# Mutating a minibinder against CheX

The target is CheX, a bacterial chemotaxis protein, here from Chloroflexota. The sequence shown may be just one domain of it.

Target sequence: MQVDLVHIFIKAAIEVLRQEIGEEAAAGSVKVLSSAQTSEEVTVIIGVTGDVRGMVLLGMSERTAKQIVGRMMGEPCPLFDELAQSGIAEMGNVITGLATQGLEQAGYRATISPPALVAGGPGIIISTVNIRRFVVPLRTGVGDLVLHAALELAPTVRGQAAVNGHQAVPSSLPSA

The site of interest is a group of β-strands and their neighboring loops, and the binder is a 66-residue miniprotein.

Starting binder: MEPPYIEIEPYLKEGKAVADIYILDEELTKEEKLKIARKIVKKLIDSFDEIIILDSKGKILERYKN

Predicted structure:
């Protein structure tokens, strides 16, 4: 279940990156990490609520972020200033829009918060310790990004697989 | 002079999005730490249900709820 939700976000990120960079982005192997620090210099943080709940992070180097913004603007981006940072946050917003459409097509209604950008200039780092998450490298011609996703279905979401069984699965396991 | 050292830790707690922001530079006064933290909070508060500002020892300096 969580892997299927993560793939919706992976597909959205790849499509938006392809559009912004003008070349194909490729996802690497999905990994599960339960406790790890990350020091990506630029991180887009996306909160997800509704039928799907959790958090998605998109991390990259400052150099990669500037290259992406340069492609978006059609000219080199030598400084990762507030305008450039706004461009990366807007890319995050487009990713969330496509991911919302993917969730709706899968039968889930979710509200996605405006993305937050944290730029790791001197003295600032982002840590994802204590988040159990799926970690997906995304390779592009201007650099690599990392998608981190910790997503779950809300308890009120009806599972189609359980309905297809036509019977309640016995819940007789001891607590362990 | 080095810039502040800050660690941001996002996580889920009981279905809520929370960010702990550690201000690690202990040469700063509490008020200086909070001044820096508030700039970061403005960027993050719309994406989190709660933001907690801490010092390097994990002492809570301020909380924000959305």
């Amino acid at each position: 279940m969580q892997v299927d939700l993560v793939h919706i976000f992976i597909k959205a990120a790849i499509e938006v990156l392809r559009q912004e960079i003008g070349e194909e982005a490729a996802a690497g192997s999905v990994k599960v990490l339960s406790s790890a620090q990350t020091s990506e210099e630029v991180t887009v943080i996306i909160g997800v609520t509704g039928d799907v709940r959790g958090m998605v992070l998109l991390g990259m180097s400052e150099r990669t972020a500037k290259q992406i913004v340069g492609r978006m603007m059609g000219e080199p981006c030598p400084l990762f200033d507030e305008l450039a940072q706004s461009g990366i946050a807007e890319m995050g917003n487009v990713i969330t829009g496509l991911a919302t459409q993917g969730l709706e097509q899968a039968g889930y209604r979710a509200t996605i918060s405006p993305p937050a950008l944290v730029a790791g200039g001197p003295g600032i780092i982002i840590s994802t310790v204590n988040i159990r998450r799926f970690v997906v490298p995304l390779r592009t011609g201007v650099g690599d990004l990392v998608l981190h996703a910790a997503l779950e279905l809300a308890p009120t979401v009806r599972g189609q697989a359980a309905v297809n069984g036509h019977q309640a699965v016995p819940s007789s396991l001891p607590s362990a | 002079m080095e810039p502040p050292y800050i660690e941001i830790e996002p996580y889920l707690k009981e279905g809520k999005a929370v960010a702990d922001i550690y201000i690690l530079d202990e040469e700063l006064t509490k008020e200086e730490k909070l001044k820096i933290a508030r700039k970061i909070v403005k960027k993050l508060i719309d994406s989190f249900d709660e933001i907690i500002i801490l010092d390097s020892k994990g002492k809570i300096l301020e909380r924000y709820k959305n």

Every structure here is computed, and every gain, loss or tie is an estimate rather than a measurement. Each variant mutates the parent sequence, the best binder so far, and is compared with it. The first parent is the starting binder, which cannot be placed reliably on CheX and so has no contacts to compare.

Variant 1. What's the predicted effect of P4W/E7Y on binding? Result: Negative. Large aromatics replace the binder's loop residue Pro4 and Glu7 in its first strand. Such rings can bury plenty of surface, but the binder's placement stays uncertain, so no contact explains the decline. Both mutations are dropped.

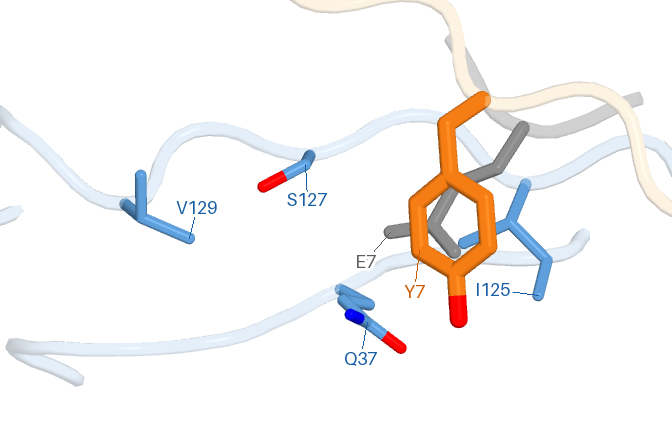
E7Y near target Gln37, Ile125, Ser127 and Val129, with the old side chain in gray, the new one in orange and target residues in blue. These views use one predicted model apiece and draw its polar contacts as dashes; the text counts only contacts that most of the models share.

Variant 2. Is S47D/F48I predicted to bind less or more avidly than the parent sequence? Result: Less avidly. The binder gains a negative charge at the end of its first helix and loses an aromatic ring in the following loop. It still has no dependable binding geometry, leaving the cause unclear, and the parent stays.

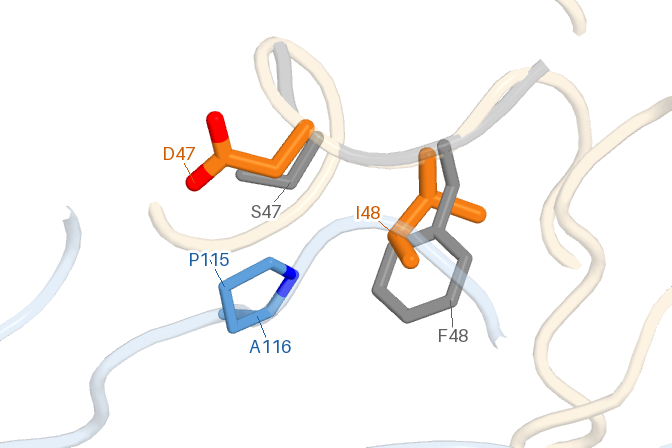
S47D/F48I near target Pro115 and Ala116, with the old binder overlaid on the new pose.

Variant 3. What happens to modelled binding if we go with K43R/L44M? Result: Nothing really; it's roughly unchanged. Both mutations preserve the general chemistry of the binder's first helix. Met44 rests against target Ala116 and Val118, while Arg43 only grazes a patch including target Glu82, Gln85 and Leu117. Having identifiable contacts does not by itself make a better design, and neither mutation is kept.

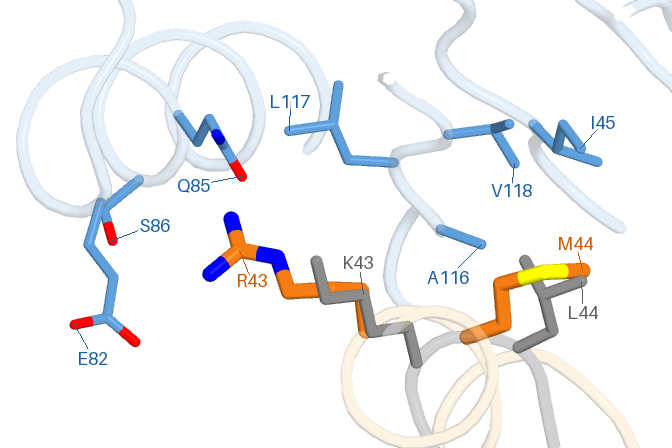
K43R/L44M with target Glu82, Gln85, Ala116, Leu117 and Val118.

Variant 4. Would Y11N/K43R be considered an affinity-maturing change? Result: No, predicted affinity stays flat. In the binder's first strand, a small polar Asn11 replaces tyrosine and just brushes target Val129. On the helix, Arg43 again makes only glancing contact, with target Gln85 and Leu117. The parent is unchanged.

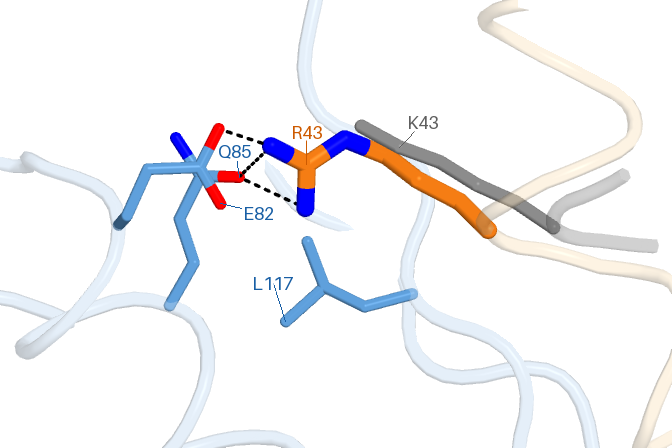
K43R beside target Glu82, Gln85 and Leu117.

Variant 5. What is the expected affinity change for Y5L/P10W? Result: None to speak of. The binder's loop residue Leu5 forms a backbone hydrogen bond with target Gly123. In the first strand, Trp10 lies against target residues including Met55, Leu57 and Ile131, and hydrogen-bonds to Thr38. Its backbone also bonds to target Ser127 and Thr128. These contacts don't explain the lack of a gain, and the pair is left behind.

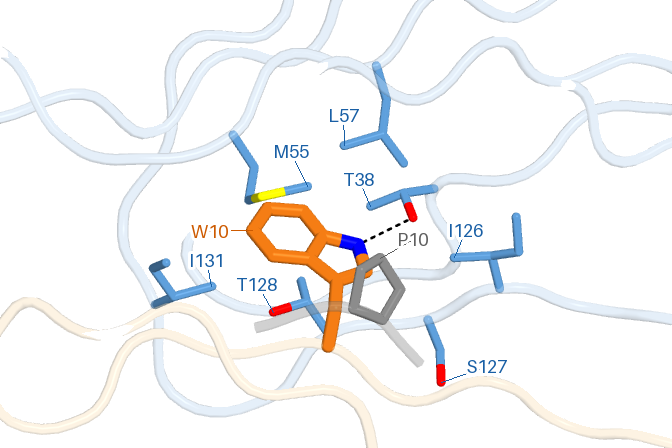
P10W among target Thr38, Met55, Leu57, Ser127, Thr128 and Ile131.

Variant 6. How is P10R/L44I predicted to affect binding? Result: Negatively. A long, charged arginine enters the binder's first strand, and a β-branched isoleucine enters its first helix. Neither this variant nor the parent docks convincingly, so the loss cannot be traced to a contact. The parent stands.

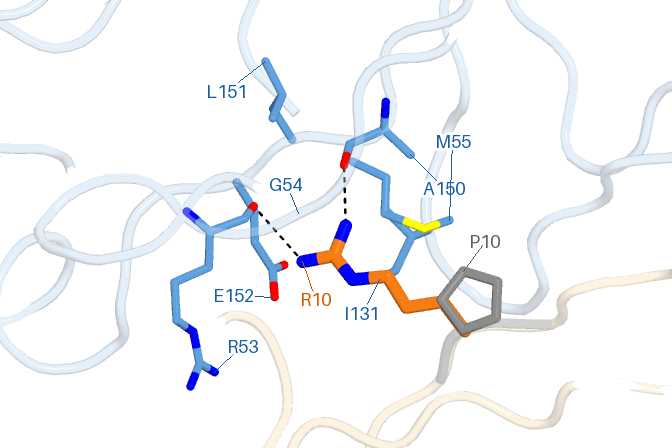
P10R near target Arg53, Met55, Ile131 and Glu152, with the old binder overlaid on the new pose.

Variant 7. Should we expect P3D/L12Q to bind less or more avidly than the parent sequence? Result: About equally avidly. The binder's loop residue Asp3 skims target Gly123. In the first strand, Gln12 hydrogen-bonds to the backbone of target Val48 and Gly54 and leans on Thr49 and Arg53. Polar groups give up water to make such bonds, which may offset the benefit. Neither mutation is retained.

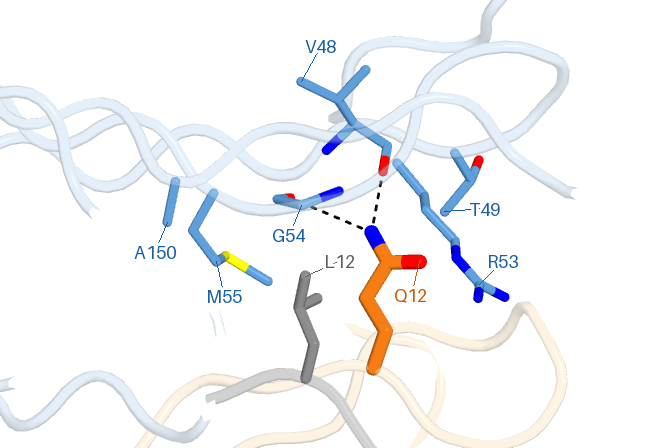
L12Q with target Val48, Thr49, Arg53 and Gly54.

Variant 8. What happens to predicted binding with P3L/A17V? Result: It's roughly unchanged. Leu3, in a binder loop, finds no lasting partner. Val17, in the second strand, only just reaches target Gly47, Met55 and Ser113. The added hydrophobic surface probably goes largely unused, and the parent remains.

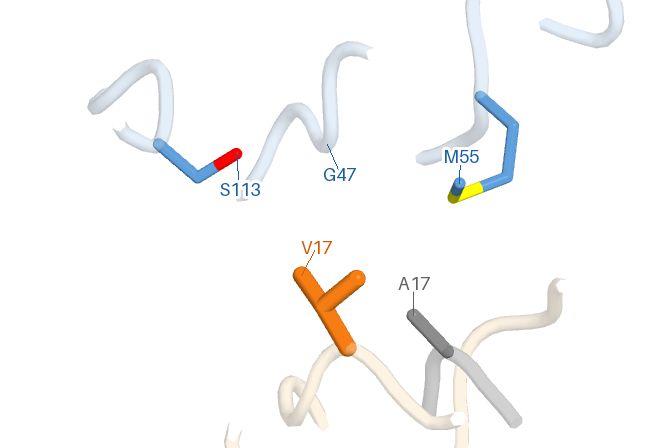
A17V near target Gly47, Met55 and Ser113.

Variant 9. Would P10L/A17L count as affinity-maturing? Result: Yes, predicted affinity rises by a large margin. Where the parent has no reliable placement, binder Leu10 now nestles against target Ile45, Met55 and Ile126 and forms backbone hydrogen bonds with Ser127 and Val129. Binder Leu17 covers target Gly47, Thr49 and Gly54, where the glycines leave room for a side chain. Proline lacks a backbone NH, so removing it plausibly helps the strands pair. Yet the Trp10 and Arg10 variants also remove it without a gain, suggesting that leucine's fit at one or both positions matters. Neither mutation is tested alone, and both enter the new parent sequence.

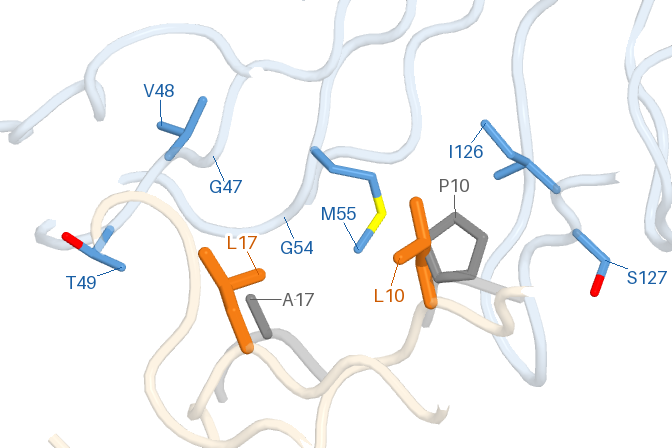
P10L/A17L with target Gly47, Thr49, Gly54, Met55, Ile126 and Ser127.

Variant 10. What affinity change is expected for S47V/S56A? Result: An increase. On the binder's first helix, Ser47 hydrogen-bonds to target Ser113 and the backbone of Pro114. Val47 trades those bonds for light contact with the same residues and with target Ile45, Ile46, Gly47 and Ala116. Binder Glu7 also loses its hydrogen bond to target Ser127, while binder loop position 56 has no persistent contact before or after. Valine may suit this mostly nonpolar patch, but the contacts don't clearly account for the gain. Both mutations join the parent sequence.

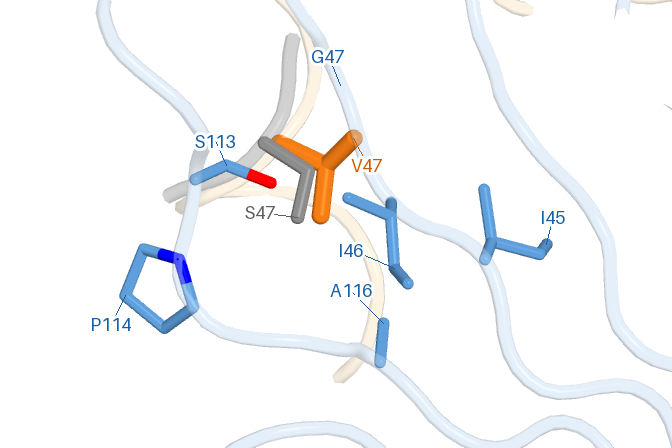
S47V beside target Ile45, Ile46, Gly47, Ser113, Pro114 and Ala116.

Variant 11. What's the computed effect of P4V/L17Y on binding? Result: Strongly negative. Binder Val4 touches target Ile125, as proline does. Tyr17 lies on target Gly54 and Met55, giving up leucine's contact with Gly47. Elsewhere, binder Phe48 gains target Met55, but binder Ile8 loses target Ile124, and binder Leu12 loses target Gly54 and Ile131. The bulky ring may displace its neighbors, although losing Pro4 could contribute. The variant is discarded.

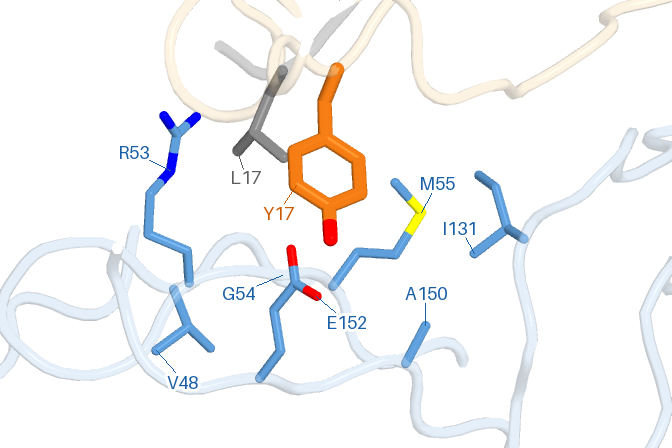
L17Y near target Arg53, Gly54, Met55 and Ile131.

Variant 12. Is E9D/L12I modelled to bind less or more avidly than the parent sequence? Result: About equally avidly. Both are conservative swaps in the binder's first strand. The shorter Asp9 still meets target Val129, and Ile12 keeps leucine's contacts with target Gly54, Ile131 and Glu152. The parent is retained.

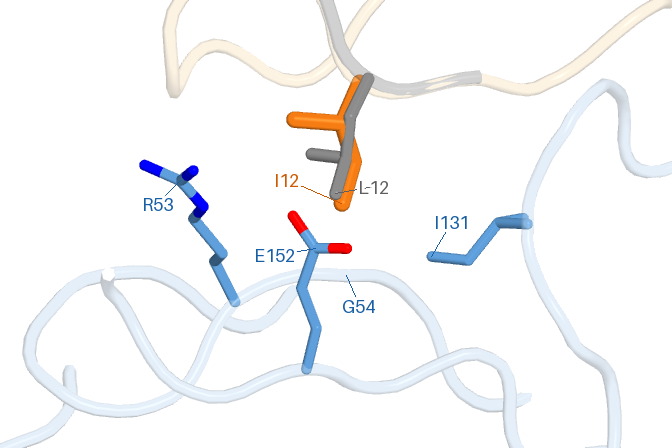
L12I with target Arg53, Gly54, Ile131 and Glu152.

Variant 13. What happens to predicted binding if we choose E9D/E14D? Result: Very little. Both binder side chains shorten but keep their charge. Position 9 stays against target Val129, and loop position 14 has no stable target contact in either form. Neither mutation carries forward.

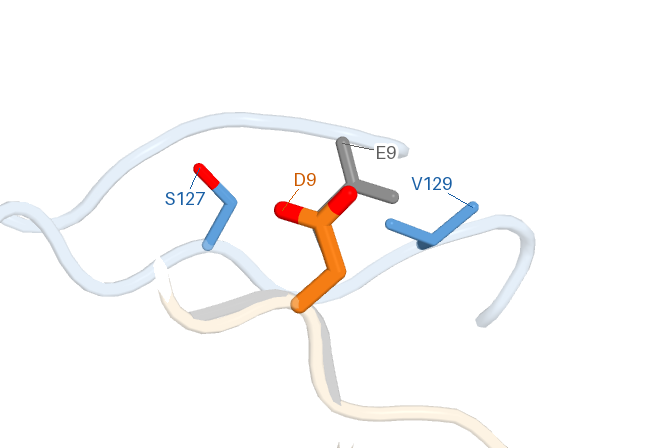
E9D beside target Ser127 and Val129.

Variant 14. Would I6M/E9D mature affinity? Result: No, computed affinity stays flat. In the binder's first strand, Met6 preserves isoleucine's backbone hydrogen bonds to target Gly123 and Ile125 and its packing with Ile124, while Asp9 still meets target Val129. Nearby, binder Pro4 picks up target Gly123 and binder Tyr5 picks up target Ile124, as binder Pro3 leaves target Pro122. The intact strand pairing may be why this reshuffle matters little. The parent stays.

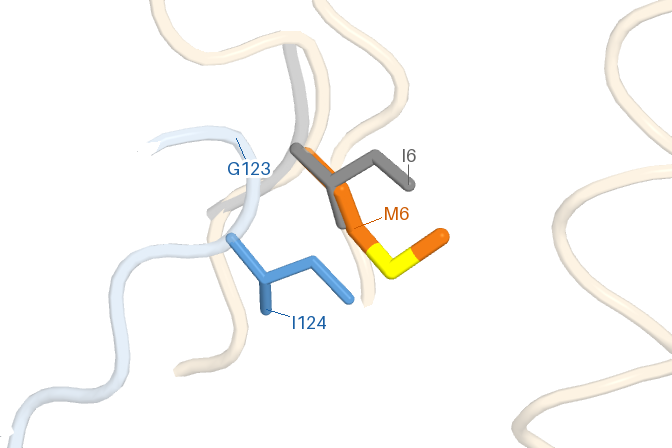
I6M next to target Gly123 and Ile124.

Variant 15. What is the expected affinity change for L10M/L17R? Result: A decrease. Binder Met10 keeps leucine's backbone bonds and its packing with target Met55, Leu57 and Ile126, and adds Ile45. Binder Arg17 keeps target Gly47 and Gly54, and both it and binder Phe48 gain target Met55. The added contacts don't explain the decline. Partly burying arginine's charge, or immobilizing two more flexible side chains, could be the cost. Both mutations are dropped.

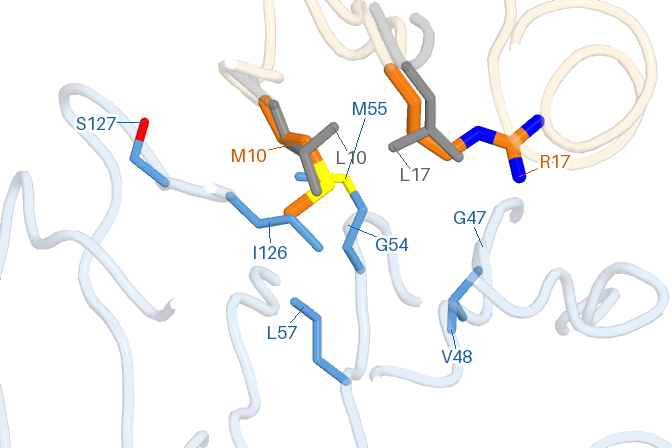
L10M/L17R with target Gly47, Gly54, Met55, Leu57 and Ile126.

The best design overall is variant 10, which carries P10L/A17L/S47V/S56A. It has a confidently modelled interface and is predicted to bind far better than the start.

Final binder: MEPPYIEIELYLKEGKLVADIYILDEELTKEEKLKIARKIVKKLIDVFDEIIILDAKGKILERYKN

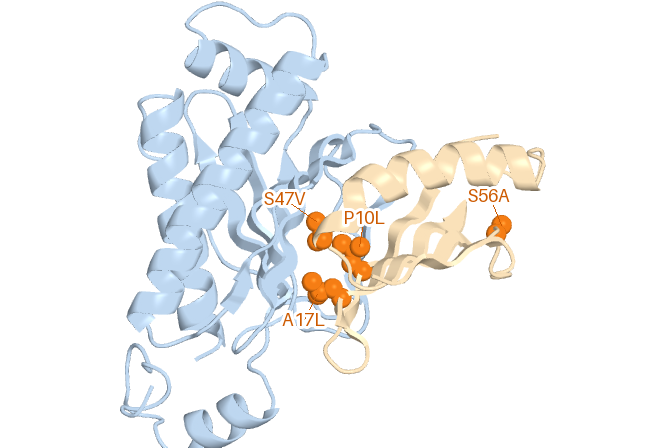
The final complex, with CheX in pale blue, the binder in pale orange and side chains that differ from the start as orange spheres.

So what does CheX want from a binder? The predictions favor a strand that pairs with the target from Gly123 to Val129, through the backbones of binder Tyr5, Ile6, Ile8 and Leu10. Medium-sized hydrophobic side chains support that pairing: Ile6 and Ile8 against target Ile124, Leu10 against target Met55, Leu57 and Ile126, and Leu12 against target Gly54 and Ile131. Alongside them, binder Leu17 covers target Gly47 and Gly54, and binder Phe48 meets target Ile45.

The clearest predicted preference is for leucines at binder positions 10 and 17 together, with a further gain from Val47 and Ala56 as a pair. Conservative swaps at positions 6, 9, 12 and 14 appear tolerated. The predictions argue against proline or arginine at position 10 and against a bulky aromatic or arginine at 17, though each of those lessons comes from mutations made in pairs.